The starting design is a 116-residue nanobody directed at a tail fiber protein from Azospirillum, of which the sequence below may be a single domain. Every structure and binding effect described here is inferred by computation, and none has been observed in an experiment.

Target: MLDSFFGQIALLAFDRVPKGFMKCEGQVLNYSIDKKFIPLYSLIGNRFGGNSARHEFNLPDLRGKSPVPEMCYMICVDGIYPEFDH

Starting design: QVQLVESGGGLVRTGGSLRLSCAASGSDDEFLSFKWYRQAPGLQREWIATIFFMEYIRYASSVEGRFTGSRENEETVYLYLNNLEPEDTAVYYCEVRLDPGYEYYWGQGTQVTVSS

Predicted structure:
Amino acid sequence: MLDSFFGQIALLAFDRVPKGFMKCEGQVLNYSIDKKFIPLYSLIGNRFGGNSARHEFNLPDLRGKSPVPEMCYMICVDGIYPEFDH
Amino acid sequence: QVQLVESGGGLVRTGGSLRLSCAASGSDDEFLSFKWYRQAPGLQREWIATIFFMEYIRYASSVEGRFTGSRENEETVYLYLNNLEPEDTAVYYCEVRLDPGYEYYWGQGTQVTVSS
Repeated sequence: MLDSFFGQIALLAFDRVPKGFMKCEGQVLNYSIDKKFIPLYSLIGNRFGGNSARHEFNLPDLRGKSPVPEMCYMICVDGIYPEFDH
Repeated sequence: QVQLVESGGGLVRTGGSLRLSCAASGSDDEFLSFKWYRQAPGLQREWIATIFFMEYIRYASSVEGRFTGSRENEETVYLYLNNLEPEDTAVYYCEVRLDPGYEYYWGQGTQVTVSS
């Protein structure tokens, strides 16, 4: 999982969480409590829910959405910040 | 309408220091993130640092330890350039983004020249 972008979704054949990733289980993150989540919030905002007044945002919930039950969706929460054309 | 002014460039000797500043105006949003880039003649644009809202900062590996970003307030950031070398000679640009979102604004750049 080297060189992953913030917000990149990976489908893995295992459930051990790589460094810089979290499982996509709808977790509520707070970017004022843990500032490492600020780059991800700047990209996805409250697209998957959360309370912006409390500085909260949700990860996607992709449980049960894999093509095979043994596979696990994960999201990069600490990676490379993507560049976009202006 | 957001307007953006960089300043603080100049001529300095090897080993010297400068402070660049970037000030945004015309935004009512509290979530401004700032990126610093530089471009030397004949080279591609190089990302230096991003100063996110709430004072979270990330650096390119090429300048980590020598350059330090800081945020004065919601609309103004600095880039401290220390232990400057001739290879740091470039025009330094600031870009501001309204987060979360996709609105970007750029400044005109400020020249940094490092002499032997």

Residues are numbered sequentially along each chain, not by an antibody scheme. The binder's CDR2 (Phe52, Phe53, Met54 and Tyr56) covers a helical patch of the target around Ile38 and Pro39 and reaches the nearby loop at target Tyr31. In CDR3, Asp99 and Pro100 lie against target Ser42, and Arg97 hydrogen bonds to target Tyr81. Near the target's C-terminus, binder Lys35 and Tyr37 engage Glu83, while binder Glu95, Tyr104 and Trp106 meet His86.

The first variant combines F31Y, F52W and M54L, and its predicted binding is improved. In CDR1, Phe31 only grazed target Tyr31, whereas the new tyrosine hydrogen bonds to target Tyr31 and His55 and rests against target Tyr31 and Tyr41. Trp52 covers the same target residues as the smaller ring did: Ile38, Pro39 and Tyr81. Leu54 retains methionine's contacts, including a backbone hydrogen bond to target Lys35, and adds Ile38. The new hydroxyl and fuller nonpolar cover plausibly both help, though their shares cannot be separated. All three mutations are carried forward in the best design so far.

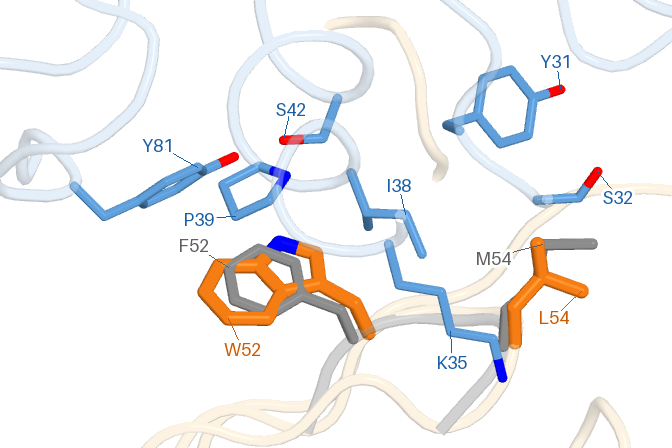
M54L and F52W near target Tyr31, Ile38, Pro39 and Tyr81, with old side chains in gray, new ones in orange and target residues in blue. These views use one predicted model apiece and draw its polar contacts as dashes; only those that persist from model to model count as bonds in the text.

D99N, P100G and Y102N, all in CDR3, are computed to be strongly unfavorable, and the variant cannot be placed reliably on the target. Asp99 had touched target Ser42, Pro100 had fitted against Tyr41, Ser42 and Gly45, and Tyr102 had hydrogen bonded to the backbone of Leu43. Glycine removes proline's surface and rigidity, and asparagine has less reach than tyrosine, so the loop may lose both shape and grip.

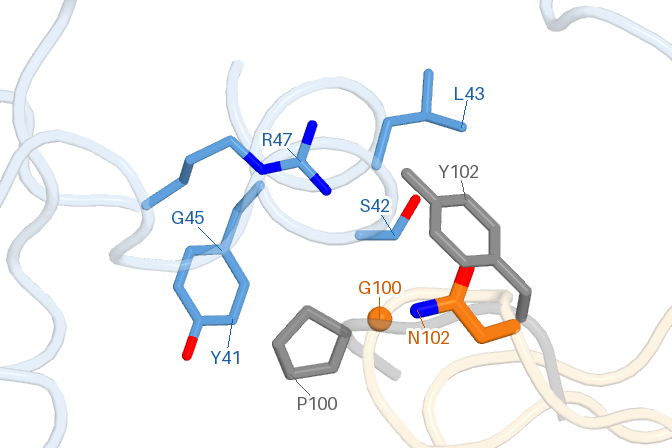
P100G and Y102N beside target Tyr41, Ser42, Leu43 and Arg47, with the variant laid onto the earlier design's pose.

With Y31T and W52T, the binder is far less likely to bind, by the model. No dependable binding position emerges. Threonine is probably too short either to reach target Tyr31 and His55 from position 31 or to span Ile38, Pro39 and Tyr81 from position 52.

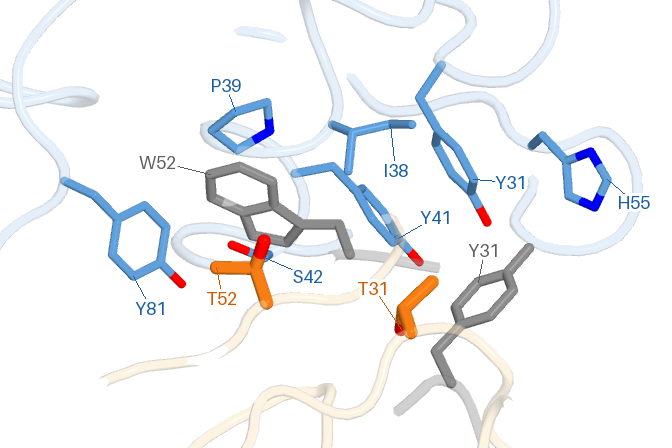
Y31T and W52T with target Tyr31, Ile38, Pro39, His55 and Tyr81.

W52Y and F53I leave predicted binding essentially unchanged. Tyr52 still covers target Ile38 and Pro39 but loses Tyr81. Ile53 touches only target Tyr31, where phenylalanine also met Ile38 and Tyr41, and binder Tyr31 loses its hold on target Tyr31 and Tyr41. New contacts, from binder Leu32 to target Tyr41 and Ser42 and from binder Tyr37 to Glu83, may compensate. Neither mutation is adopted.

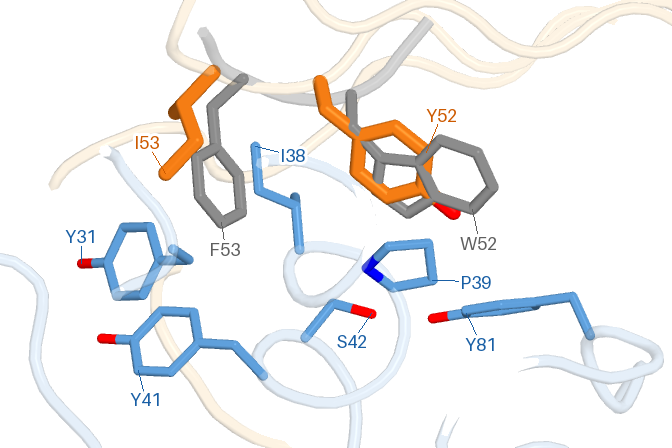
W52Y and F53I among target Tyr31, Ile38, Pro39, Tyr41 and Tyr81.

The combination of F53I, L54D and Y104E is predicted to destabilize the complex severely, leaving its arrangement uncertain. Asp54 brings a charge to where leucine lay against target Tyr31, Ser32 and Ile38, and Glu104 removes the ring that met target His86. Since Ile53 was tolerated alongside Tyr52, the acidic substitutions are the likelier causes.

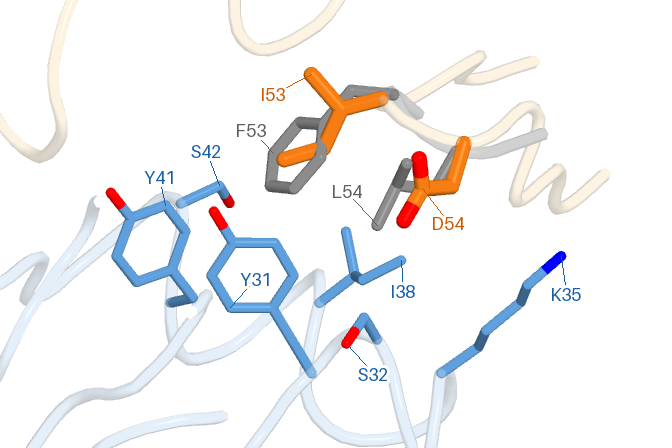
L54D and F53I near target Tyr31, Ser32, Ile38 and Tyr41.

F53P with L54Y is expected to reduce affinity sharply. Pro53 makes only glancing contact with target Ile38, giving up Tyr31 and Tyr41. Tyr54 keeps the backbone bond to target Lys35 and gains a hydrogen bond to His55, but binder Tyr31 loses its own bond to that histidine. Binder Tyr56 also leaves target Ile38, and binder Gly101 loses a backbone bond to Ser42. These scattered losses suggest that the proline, the bulkier tyrosine or both disturb how the loops sit.

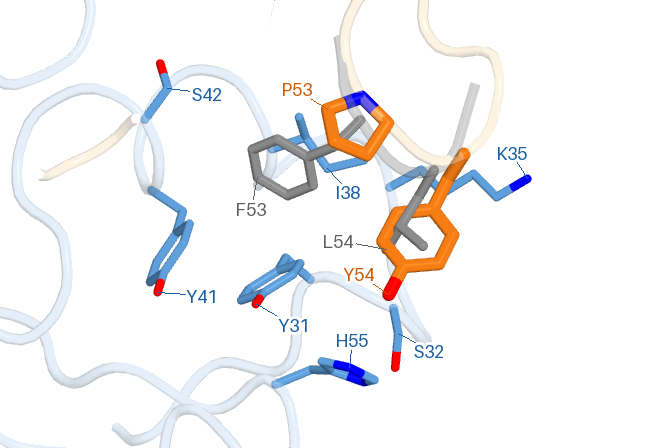
L54Y and F53P with target Tyr31, Lys35, Ile38, Tyr41 and His55.

For L54I and Y56F, predicted binding is greatly reduced, and the model does not settle on a complex. Leu54 had reached target Tyr31, Ser32 and Ile38, and Tyr56 had lain across Lys35, Lys36, Ile38 and Pro39. Isoleucine branches closer to the backbone and phenylalanine lacks the hydroxyl, but the earlier contacts do not explain so large an effect from such modest changes.

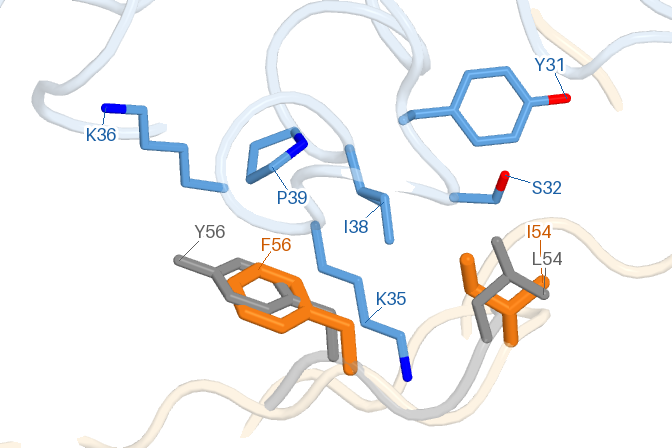
L54I and Y56F along target Tyr31, Lys35, Lys36, Ile38 and Pro39.

A variant carrying Y31S, Y56E and Y104D is computed to be highly unfavorable. Its position on the target is unresolved. The tyrosines had met the target at Tyr31 and His55, along the helical patch, and at His86, respectively. Glu56 could in principle pair with target Lys35 or Lys36, but any such attraction appears insufficient to offset the loss of three rings.

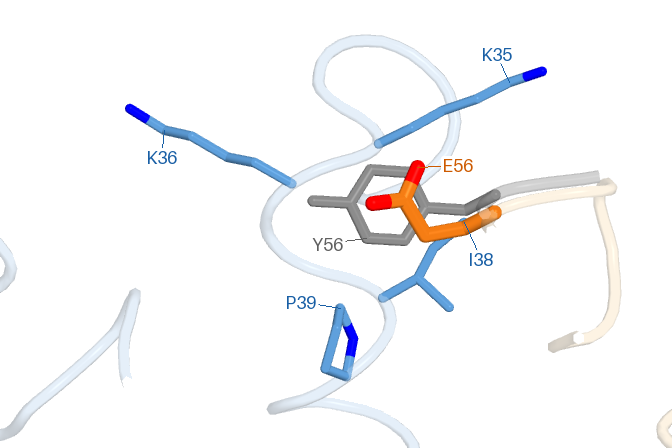
Y56E beside target Lys35, Lys36, Ile38 and Pro39.

F53Y and Y104W make the design much less likely to bind, by the model. Tyr53 stays against target Tyr31 and hydrogen bonds to His55, but gives up Ile38 and Tyr41, while binder Tyr31 loses target Tyr31 and Tyr41. Trp104 merely brushes target Tyr81 and His86. Both residues remain aromatic, so the added bulk may fit poorly at one site or both, despite a new bond from binder Arg97 to target Ser42.

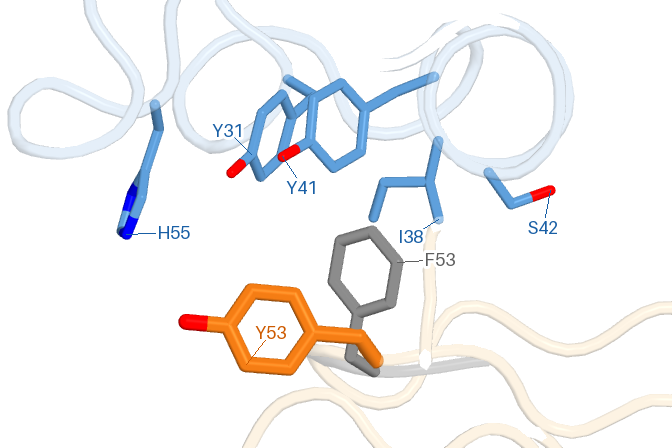
F53Y with target Tyr31, Ile38, Tyr41 and His55.

Together, F53I, P100D and Y102N are predicted to destabilize the complex. Ile53 touches only target Tyr31, and binder Tyr31 again loses the target's two nearby tyrosines. Neither Asp100 nor Asn102 holds a lasting contact, so their predecessors' hold on the target from Tyr41 to Gly45 is gone. Those CDR3 losses may explain why this variant fares worse than the one pairing Ile53 with Tyr52.

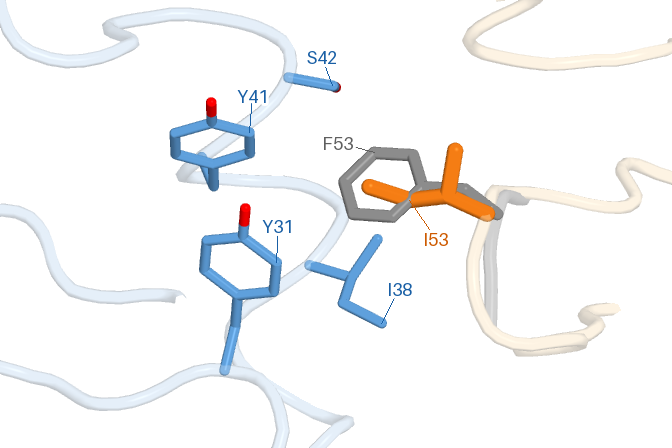
F53I beside target Tyr31, Ile38, Tyr41 and Ser42.

Y56F paired with P100T is expected to reduce affinity substantially, and no trustworthy placement is found. Phe56 drops the hydroxyl beside target Lys35 and Lys36, while Thr100 replaces the rigid ring that sat against target Tyr41, Ser42 and Gly45. Both variants containing Phe56 fare badly, which casts suspicion on it, although each carries a second mutation.

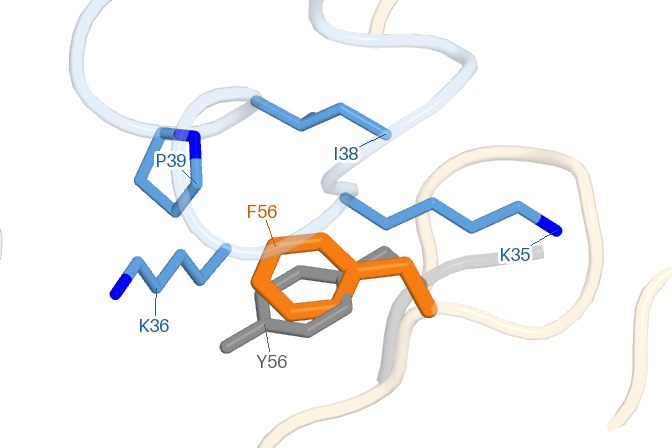
Y56F near target Lys35, Lys36, Ile38 and Pro39, with the variant superimposed on the earlier design's pose.

Predicted binding is reduced by D29N, F53I and D99L. Position 29, in CDR1, has no persistent target contact before or after. Leu99 adds target Tyr41 to the Ser42 contact that aspartate made, while Ile53 keeps target Tyr31 and Ile38 but loses Tyr41. Binder Tyr31 also comes away from target Tyr31 and Tyr41. The extra nonpolar contact at position 99 is not enough, and the contacts do not single out a cause.

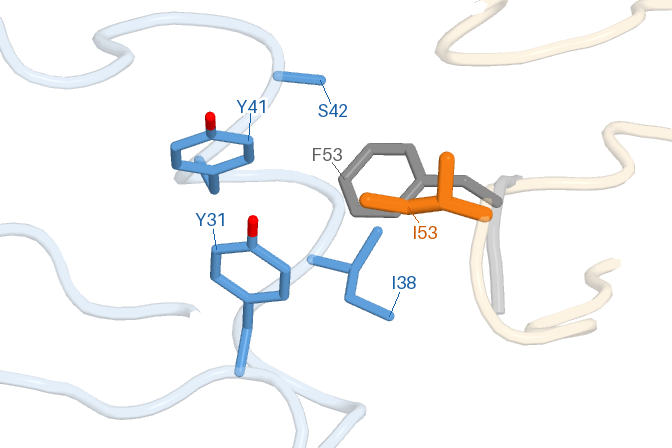
F53I with target Tyr31, Ile38, Tyr41 and Ser42.

The CDR2 mutations F53I, L54Y and Y56Q are computed to be very unfavorable, with no well-defined complex. All three original side chains had touched target Ile38. A smaller residue at 53, a larger one at 54 and a flexible amide at 56 probably no longer form a surface that matches this nonpolar patch.

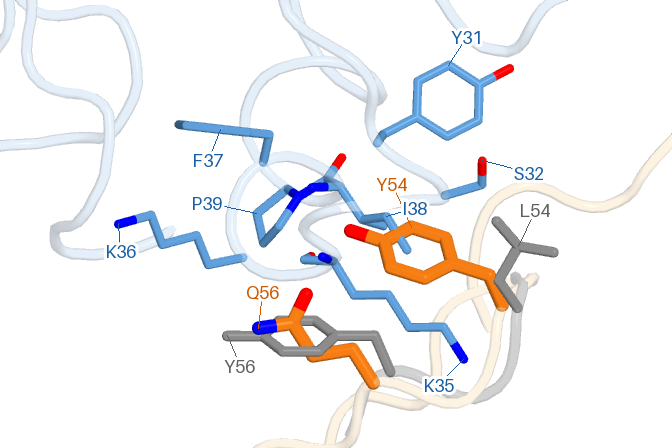
L54Y and Y56Q near target Tyr31, Lys35, Lys36, Ile38 and Pro39, with the variant laid onto the earlier design's pose.

E95M and Y104F, both in CDR3, are predicted to stabilize the complex. Glu95 hydrogen bonded to target His86 in the starting design but has no stable target contact in the best design so far, and neither does Met95. Phe104 lies against His86 as tyrosine did. Elsewhere, binder Trp52 gains contact with target Ser42, binder Arg97 bonds to that serine's backbone, and binder Tyr37 settles against Glu83, while binder Lys35 leaves Tyr81. Shedding a charge and a hydroxyl may lower the cost of excluding water or let the binder seat better, but the mutated residues' own contacts do not explain the gain. Both mutations are carried forward.

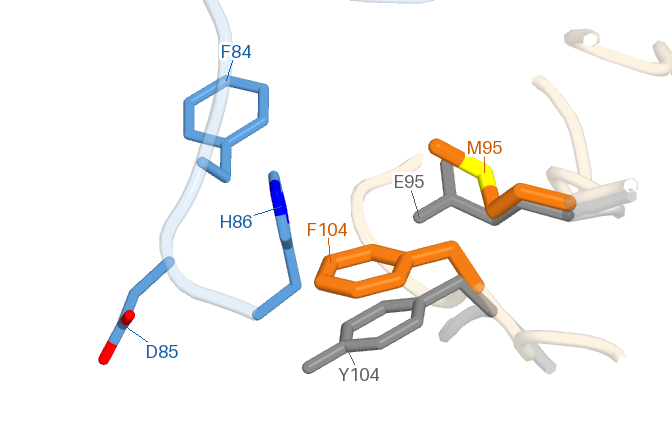
Y104F and E95M beside target Phe84, Asp85 and His86.

Against this updated design, F53I, D99N and P100D are expected to reduce affinity markedly. Here Ile53 keeps target Tyr31, Ile38 and Tyr41, although binder Tyr31 again loses both tyrosines. Asn99 no longer holds target Ser42, and Asp100 only skims Ser42 and Leu43. As in the earlier Asp100 variant, a charged side chain seems a poor substitute for proline's close fit.

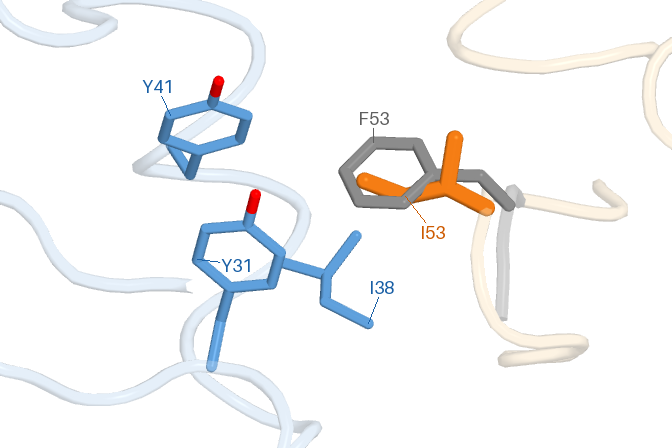
F53I with target Tyr31, Ile38 and Tyr41.

With F53L and F104I, predicted binding is reduced by a wide margin. Leu53 retains only target Tyr41, and binder Tyr31 loses target Tyr31 and Tyr41. Ile104 leaves target His86 and makes only marginal contact with Phe84. Both replacements are hydrophobic, which suggests that a flat ring matters at one or both positions.

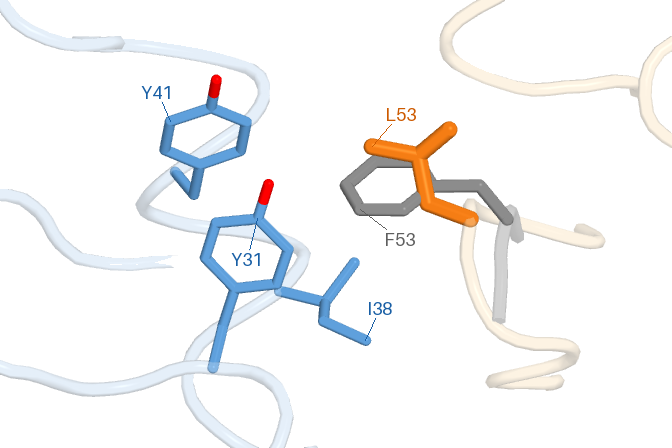
F53L with target Tyr31, Ile38 and Tyr41.

The best design overall carries F31Y, F52W, M54L, E95M and Y104F. Its predicted binding is much improved over the start, and its interface is modelled with confidence.

Final design: QVQLVESGGGLVRTGGSLRLSCAASGSDDEYLSFKWYRQAPGLQREWIATIWFLEYIRYASSVEGRFTGSRENEETVYLYLNNLEPEDTAVYYCMVRLDPGYEFYWGQGTQVTVSS

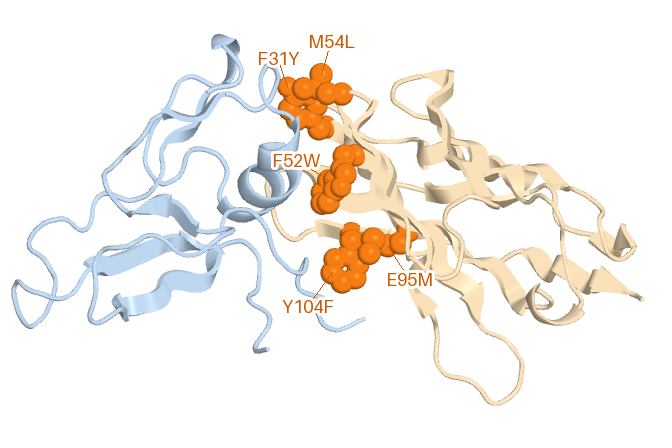
The whole final complex, with the target in pale blue, the binder in pale orange and side chains that differ from the start as orange spheres.

The predictions favor a binder that covers the target's helical patch around Ile38, Pro39 and Tyr41 with closely fitted aromatic and nonpolar side chains. In CDR2, that means a large ring at 52, phenylalanine at 53, leucine at 54 and tyrosine at 56, although Tyr52 with Ile53 does about as well. In CDR1, a tyrosine at 31 supplies both a ring and hydrogen bonding toward target Tyr31 and His55.

In CDR3, the favored arrangement keeps Pro100 and Gly101 against target Ser42, with Arg97 bonding to target Ser42 and Tyr81 and Tyr102 reaching Leu43 and Arg47. Near the target's C-terminus, it retains binder Lys35 and Tyr37 for Glu83, and pairs phenylalanine at 104, against His86, with an uncharged methionine at 95.

The predictions disfavor small polar residues in place of the contacting rings, acidic residues at binder positions 54, 56, 100 and 104, and replacement of Pro100. Even conservative changes at 54, 56 and 104 appear in variants with much weaker predicted binding. Because every variant combines mutations, these preferences are better supported as a set than one position at a time.